Side-chain swaps in an antibody Fv modelled against a Patescibacteria cupin

Target, a cupin from the Patescibacteria group: MVVMPNTIIKPWGFEIKLTDDSLPYSGKIAFTKAGHRWSLQSHDQKTETITLLSGQAKFTLGQDTNEMKPNIGYTVLPNTIHRFEAISDCVTVEIATPEIGTTTRLQDDFNRPSETETIRNSPNRGWNNLNE

Starting Fv, with heavy (HC) and light (LC) variable domains: VH: DVQLQESGPSLVKPSQTLSLTCSVTGDSIKWRFGSWIRKFPGNRLEYMGFVTHSGETYYNPSLKSRISITRDTSKNQYYLDLNSVTTEDTATYYCANNGMKYWGQGTLVTVSA VL: DIVLTQSPATLSVTPGNSVSLSCRASQSIINSLHWYQQKSHESPRLLIKYASKLESGIPSRFSGSGSGTDFTLSINSVETEDFGMYFCQQNRGFQITFGGGTKLEIK

In silico complex, binder last:
């Protein structure tokens, strides 16, 4: 079965969602612009594995940050602090459990709120007022 | 061979600010979170907070109005300031980094008049 | 706030015997539970991360198990160097708390 791509615009770039929400797993490709970074965050229920396909990046996993090695799986268990930081334009792949629970953001360069299920399903994912 | 060492006063008067320095050798703090932890008499540990590799902070809510954690990557040091101390702040203070894998030796700070 | 309750508070054991130390969380922390040892006059030492992942350089007689709310640190064939305090620690989200500790002492 071929699934049509679903592109989600982010302030740091965009994602192509590879899987529909009814499946017991999630897959995404993310494109992150040079000099941009995701929020410093944790998930209360989601397990995800992230790999760098191209570009140069730093990855915070737990309380350690390292230059991200390409083609290596970085698994983020629930409640683990993490952040992706692009040095150059980057492409990453994410494989995860379903999009459930809450994403808590300790810090976000774009002042986005923590992501609950309500916000995840809302227009602009709750960041209508974050264009300032 | 990562080593952390706390330094600062061992005696502080009530209402003053407790200021400690953590010096790190064998690793660069620009890649690590730095943490402060204290151990009270009676062996109770309390996590005080962290500073990230890029300067963001998280503080224990019970301390949030009194605590500041900072760092200087050029000196490879972390800092703790705890304002308005009372005798209940008497404890051994530890710095730690790398997900609390590496700890300093600890420094006993007594708060008394 | 997530409270960690360690039991027993003190555990006396003859070297060579095996022991289990308990840590219970007041709500699910899934597997975000870590174990530390602190001997007299020493700093805490990380033994186990994420309930069961043994840290490099830690003897294989140490192991961890559990998930959700109930966690166990096991020491197979306790050695004299193992006596001291043992603490569990959790980090659900950004909040970090420690358990009250278990003192392991010679019987």
């Amino acid at each position: 079965m071929v699934v049509m791509p679903n592109t989600i615009i982010k302030p740091w770039g965009f994602e192509i969602k590879l899987t529909d929400d009814s499946l017991p797993y999630s897959g995404k490709i993310a494109f992150t612009k040079a000099g941009h970074r995701w929020s410093l965050q944790s998930h209360d229920q989601k397990t995800e594995t992230i790999t760098l396909l191209s570009g140069q990046a730093k990855f915070t996993l737990g309380q350690d940050t390292n230059e991200m090695k390409p083609n290596i799986g970085y698994t983020v268990l629930p409640n683990t602090i993490h952040r992706f930081e692009a040095i150059s334009d980057c492409v990453t792949v994410e494989i995860a459990t379903p999009e459930i629970g809450t994403t808590t953001r300790l810090q976000d360069d774009f002042n986005r709120p923590s992501e609950t299920e309500t916000i995840r399903n809302s227009p602009n994912r709750g960041w209508n007022n974050l264009n300032e | 061979d990562v080593q952390l060492q706390e330094s600062g006063p061992s005696l502080v008067k009530p209402s003053q600010t407790l200021s400690l320095t953590c010096s790190v050798t064998g690793d660069s703090i620009k890649w690590r979170f730095g943490s402060w932890i204290r151990k009270f008499p009676g062996n109770r540990l309390e996590y005080m907070g962290f500073v990230t590799h890029s300067g963001e902070t998280y503080y224990n809510p019970s301390l949030k109005s009194r605590i500041s954690i900072t760092r200087d990557t050029s000196k490879n040091q972390y800092y703790l300031d705890l304002n308005s101390v009372t005798t209940e702040d008497t404890a051994t203070y530890y710095c730690a980094n790398n997900g609390m894998k590496y700890w300093g030796q600890g420094t006993l700070v007594t708060v008394s008049a | 706030d997530i409270v960690l309750t360690q039991s027993p508070a003190t555990l006396s054991v003859t070297p060579g015997n095996s022991v289990s130390l308990s840590c219970r969380a007041s709500q699910s922390i899934i597997n975000s539970l870590h174990w530390y040892q602190q001997k007299s006059h020493e700093s805490p030492r990380l033994l186990i991360k994420y309930a069961s992942k043994l840290e490099s350089g830690i003897p294989s007689r140490f192991s961890g198990s559990g998930s959700g709310t109930d966690f166990t640190l096991s020491i197979n064939s306790v050695e004299t160097e193992d006596f001291g305090m043992y603490f569990c620690q959790q980090n659900r989200g950004f909040q970090i708390t420690f358990g009250g500790g278990t003192k392991l002492e010679i019987k």

The site spans target strands bearing Leu40, Thr60, Asp64, Thr65, Arg83 and Leu106, and loops bearing Arg37, Asp44, Gln63 and Leu77 to Ile81. All structures and binding effects are computed predictions, not measurements. Numbering is sequential along each chain, and residues without an HC or LC label belong to the target. Each mutant is compared with the working design, the best so far.

Mutant 1. HC Phe33 to Tyr is combined with HC His53 to Phe. The phenylalanine lies against Thr60, Gln63 and Ile81 and shares a backbone hydrogen bond with Gln63, while the histidine hydrogen-bonds to Thr65 and Glu85. Predicted affinity declines sharply, and no reliable binding pose emerges. The added hydroxyl may crowd a snug site, or the loss of histidine's polar bonds may be costly; the two effects cannot be separated.

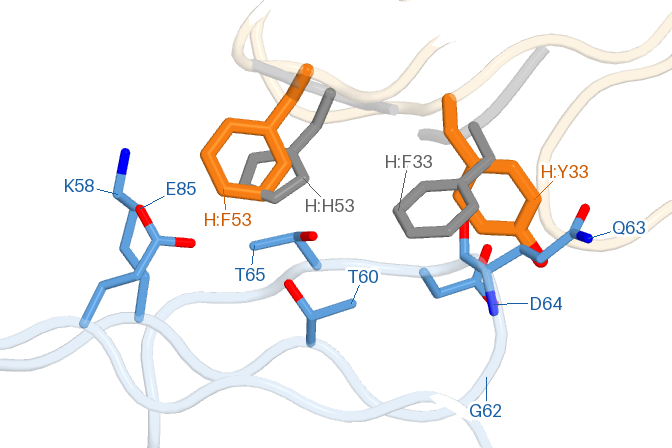
HC Phe33 to Tyr and HC His53 to Phe, overlaid on the earlier pose near Thr60, Gln63, Thr65 and Glu85, with old side chains gray, new ones orange and target residues blue. The close-ups each come from a single predicted structure, whose polar contacts are dashed; the text follows the consensus of the predictions, so the two can differ.

Mutant 2. HC Phe33 to Arg alone replaces the CDR-H1 ring that meets Thr60, Gln63 and Ile81. The modelled interaction is greatly weakened, and the Fv cannot be placed with confidence. A flexible, charged side chain is probably a poor substitute for a nonpolar ring beside Ile81.

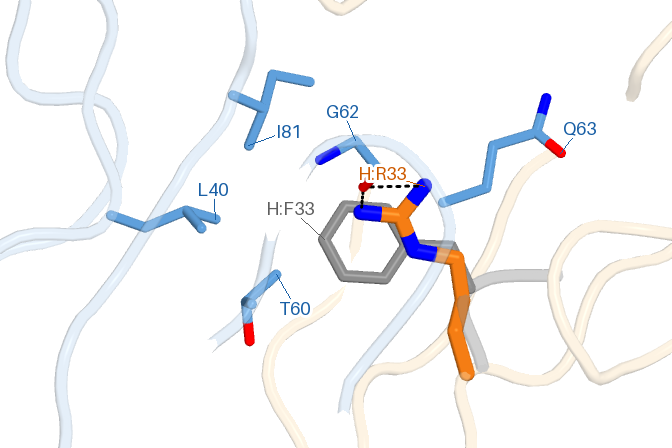
HC Phe33 to Arg, with Leu40, Thr60, Gln63 and Ile81.

Mutant 3. HC Trp31 to Leu accompanies LC Asn91 to Ser. The tryptophan covers Lys58, Thr65, Asn66 and Glu67, whereas the asparagine only grazes Asn79. The mutant is predicted to perform on par with the working design, which stays unchanged. Leucine keeps just the Thr65 contact, including the backbone hydrogen bond, and serine remains marginal. The broad indole surface may be dispensable, although new contacts from LC Ile30 to Gln45 and LC Ser32 to Asn79 could mask a loss.

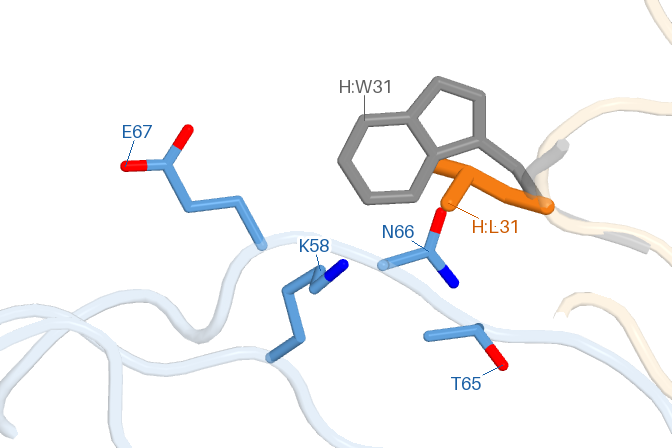
HC Trp31 to Leu, with Lys58, Thr65, Asn66 and Glu67.

Mutant 4. LC Ser32 to Glu replaces a CDR-L1 hydroxyl that hydrogen-bonds to the backbone of Pro78. The swap is expected to leave the Fv a far weaker binder, and it yields no dependable pose. Glutamate is longer and cannot normally donate a hydrogen bond, so it probably fits badly against this loop's backbone.

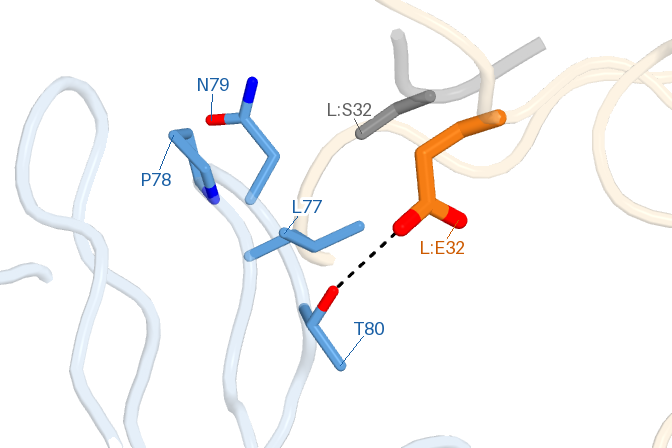
LC Ser32 to Glu, with the loop from Leu77 to Thr80.

Mutant 5. HC His53 to Thr is paired with HC Asn98 to Arg. The histidine bonds to Thr65 and Glu85, and the CDR-H3 asparagine scarcely reaches Asp64. The pair helps predicted binding and enters the working design. Threonine retains the packing and hydrogen bond at Thr65 but gives up Glu85, while arginine forms a salt bridge with Asp64. Elsewhere, LC Ser32 engages Asn79, HC Trp31 leaves Glu67 and LC Ile30 leaves Pro78. The new charge pair is a plausible source of the gain, but neither swap is tested alone.

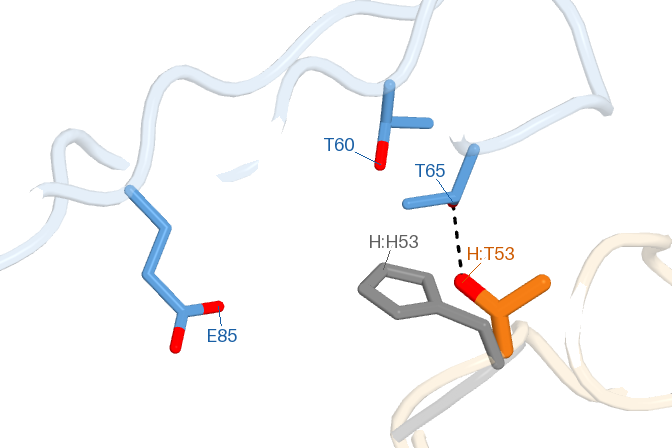
HC His53 to Thr, with Thr60, Thr65 and Glu85.

Mutant 6. LC Asn91 to Ser now appears alone, at a CDR-L3 position in faint contact with Asn79. It ties with the working design on computed affinity and is not retained. Serine is equally distant, and added contacts elsewhere, including HC Ser35 to Gln63, bring no net benefit. Either small polar residue seems adequate here.

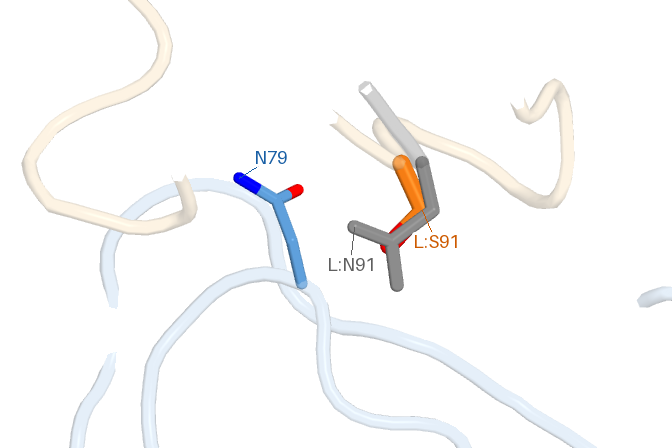
LC Asn91 to Ser, with Asn79.

Mutant 7. LC Tyr50 to Arg replaces a CDR-L2 ring that, in the working design, just brushes Thr80. Predicted affinity improves, and the swap is carried forward. Arginine rests against Leu77 and hydrogen-bonds to the Pro78 backbone, which LC Ser32 releases. LC Phe94 also gains contact with Ser42. Arginine probably suits this loop because it offers both a nonpolar stem and a hydrogen-bond donor at its tip.

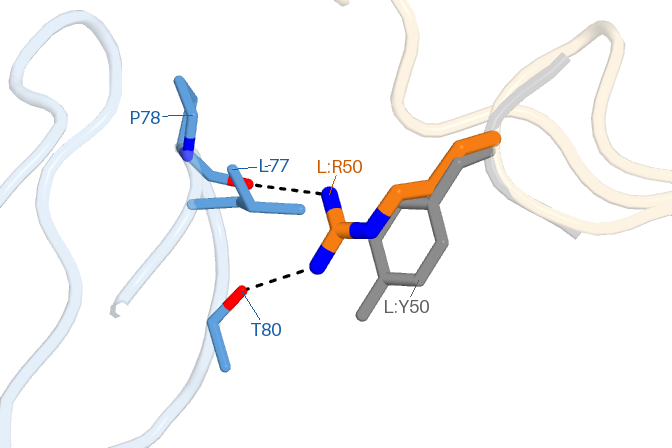
LC Tyr50 to Arg, with Leu77, Pro78 and Thr80.

Mutant 8. HC Arg32 to Ser is combined with LC Phe94 to Trp. The arginine forms a salt bridge with Asp64, and the phenylalanine nestles among Leu40, Gln41, Ser42, Ile81, Thr104, Arg105 and Leu106. The modelled interaction is weakened, so both swaps are dropped. Serine hardly reaches Gln63 or Asp64, and tryptophan keeps only Leu40, Ile81 and Leu106. LC Ser32 and LC Arg50 also lose contacts with Asn79 and Leu77, respectively. The missing charge pair, a poorly seated larger ring or both could be responsible.

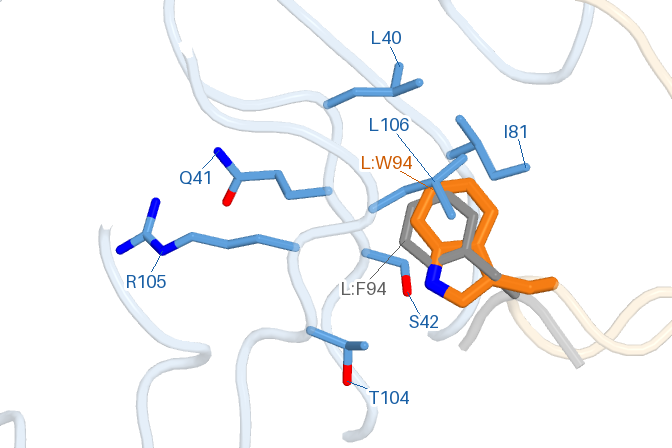
LC Phe94 to Trp, with Leu40, Ile81, Leu106 and neighbouring residues.

Mutant 9. HC Glu56 to Gly removes a CDR-H2 side chain that forms salt bridges with Arg37 and Arg83 and leans on Gln107. The mutant is predicted to perform worse than the working design and is set aside. Glycine keeps only a trace of contact with Gln107. The likely cost is the lost pairing with the basic patch, perhaps compounded by a more flexible loop.

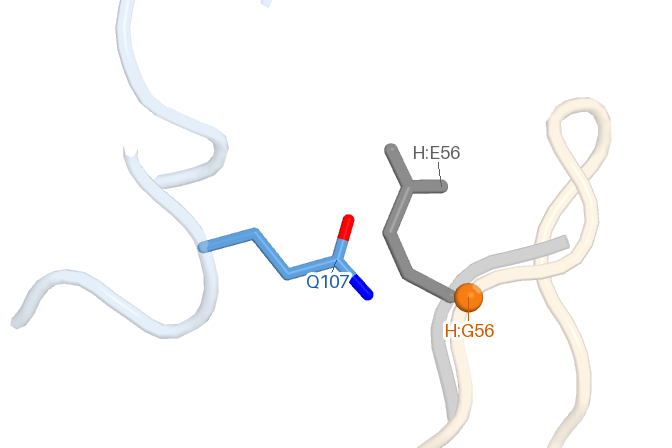
HC Glu56 to Gly near Gln107, with the earlier binder overlaid on the new pose.

Mutant 10. HC Phe33 to Gln accompanies LC Arg92 to His. The ring sits against Thr60, Gln63 and Ile81, while the arginine pairs with Asp44 and contacts Asn79. These swaps are expected to make a much weaker binder, and no trustworthy pose is found. Every mutant lacking HC Phe33 fares this badly, which suggests a need for its shape and nonpolar character, though the histidine may contribute here.

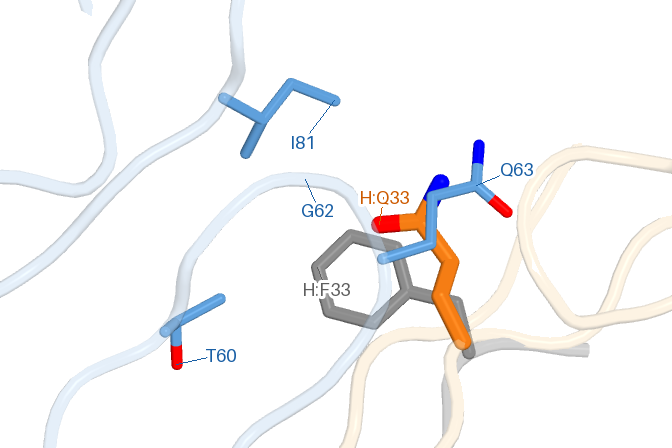
HC Phe33 to Gln, overlaid on the earlier pose near Thr60, Gln63 and Ile81.

Mutant 11. HC Ser35 to Asn alters a CDR-H1 residue that, in the working design, lies at the limit of contact with Gln63. The swap helps computed binding and is kept. Asparagine hydrogen-bonds to Gln63, with no other contacts changing. Serine makes this bond in only some models, so the longer amide probably spans the gap more reliably.

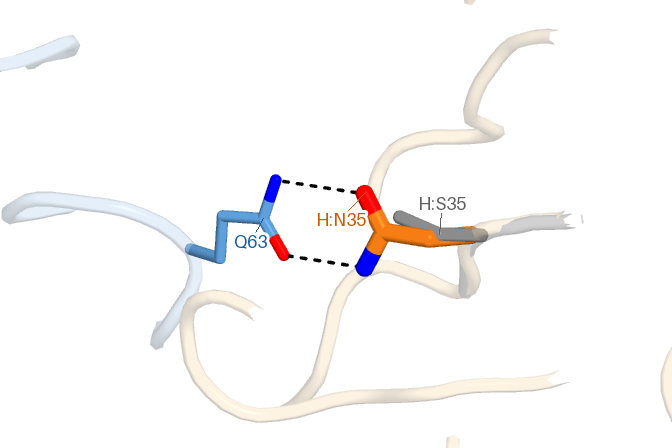
HC Ser35 to Asn, with Gln63.

Mutant 12. LC Arg92 to Lys changes the CDR-L3 residue that bridges to Asp44 and lies along Asn79. The mutant ties on predicted affinity, and arginine stays. Lysine preserves the Asn79 contact but loses the salt bridge. That particular bridge therefore seems to add little, at least while a long, positive side chain remains.

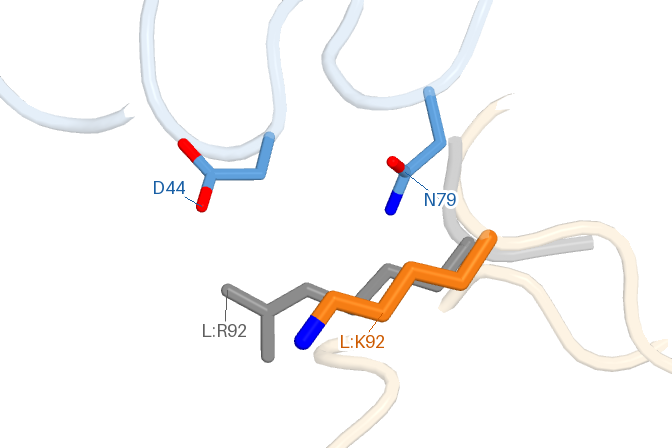
LC Arg92 to Lys, with Asp44 and Asn79.

Mutant 13. LC Ile30 to Thr replaces a CDR-L1 side chain resting on Asp44 and Gln45. Predicted affinity holds steady, and the swap is not adopted. Threonine only skims Asp44 and Asn79. Nonpolar contact with these polar loop residues is probably worth little.

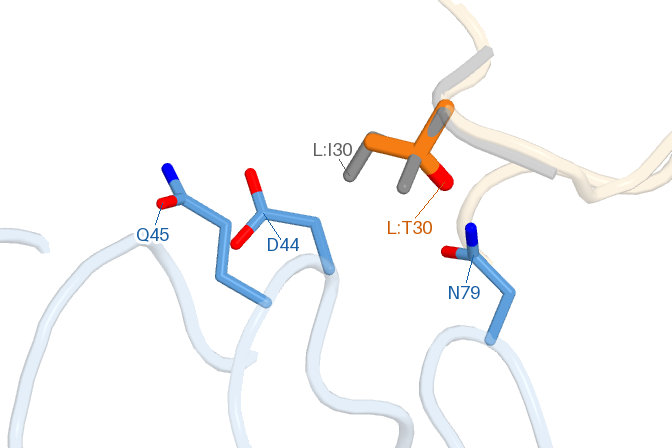
LC Ile30 to Thr, with Asp44, Gln45 and Asn79.

Mutant 14. LC Lys53 to Thr affects a CDR-L2 position with no persistent target contact. The modelled interaction is preserved, and the working design is unchanged. Threonine also stays clear of the target, which likely explains the neutral result.

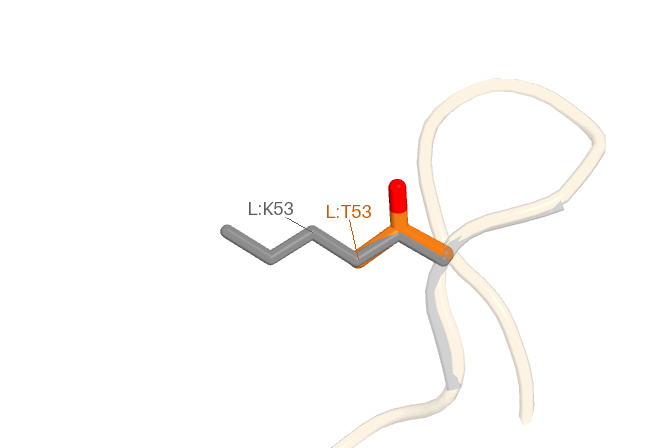
LC Lys53 to Thr, with no target residue near enough to draw.

The best design overall is mutant 11, which carries HC Ser35 to Asn, HC His53 to Thr, HC Asn98 to Arg and LC Tyr50 to Arg. It is predicted to bind far better than the starting Fv, with a confidently modelled interface. In this model, LC Arg50 still lies against Leu77 but hydrogen-bonds to Thr80.

Final sequence: VH: DVQLQESGPSLVKPSQTLSLTCSVTGDSIKWRFGNWIRKFPGNRLEYMGFVTTSGETYYNPSLKSRISITRDTSKNQYYLDLNSVTTEDTATYYCANRGMKYWGQGTLVTVSA VL: DIVLTQSPATLSVTPGNSVSLSCRASQSIINSLHWYQQKSHESPRLLIKRASKLESGIPSRFSGSGSGTDFTLSINSVETEDFGMYFCQQNRGFQITFGGGTKLEIK

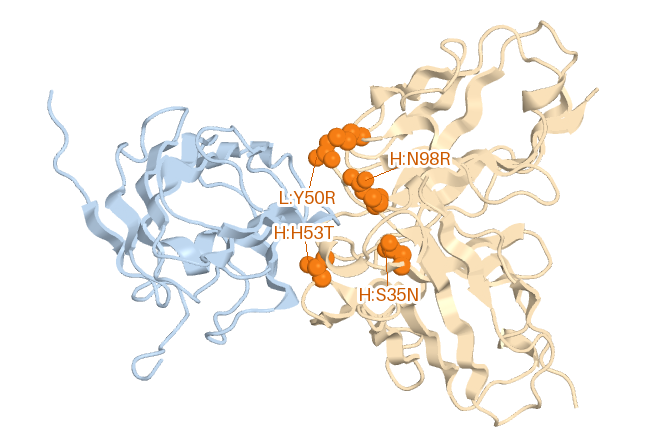
The final complex, with the target pale blue, the binder pale orange and side chains that differ from the start as orange spheres.

The predictions favor an aromatic core over Leu40, Ile81 and Leu106, with phenylalanine at HC 33 and LC 94, flanked by HC Phe50 and HC Tyr58, which remain unvaried. Around it they favor complementary charge: glutamate at HC 56 for Arg37 and Arg83, and arginines at HC 32 and HC 98 for Asp64, although the evidence for these arginines comes from paired swaps. Polar partners complete the site, with asparagine at HC 35 for Gln63, threonine at HC 53 for Thr65, and serine at LC 32 and arginine at LC 50 for the Leu77 to Thr80 loop.

LC positions 30, 53, 91 and 92 tolerate some change without predicted gain, as HC 31 appears to do. The models argue against replacing HC Phe33, placing glutamate at LC 32 or stripping the acidic side chain from HC 56. Less certainly, they also disfavor enlarging LC Phe94 or shortening HC Arg32.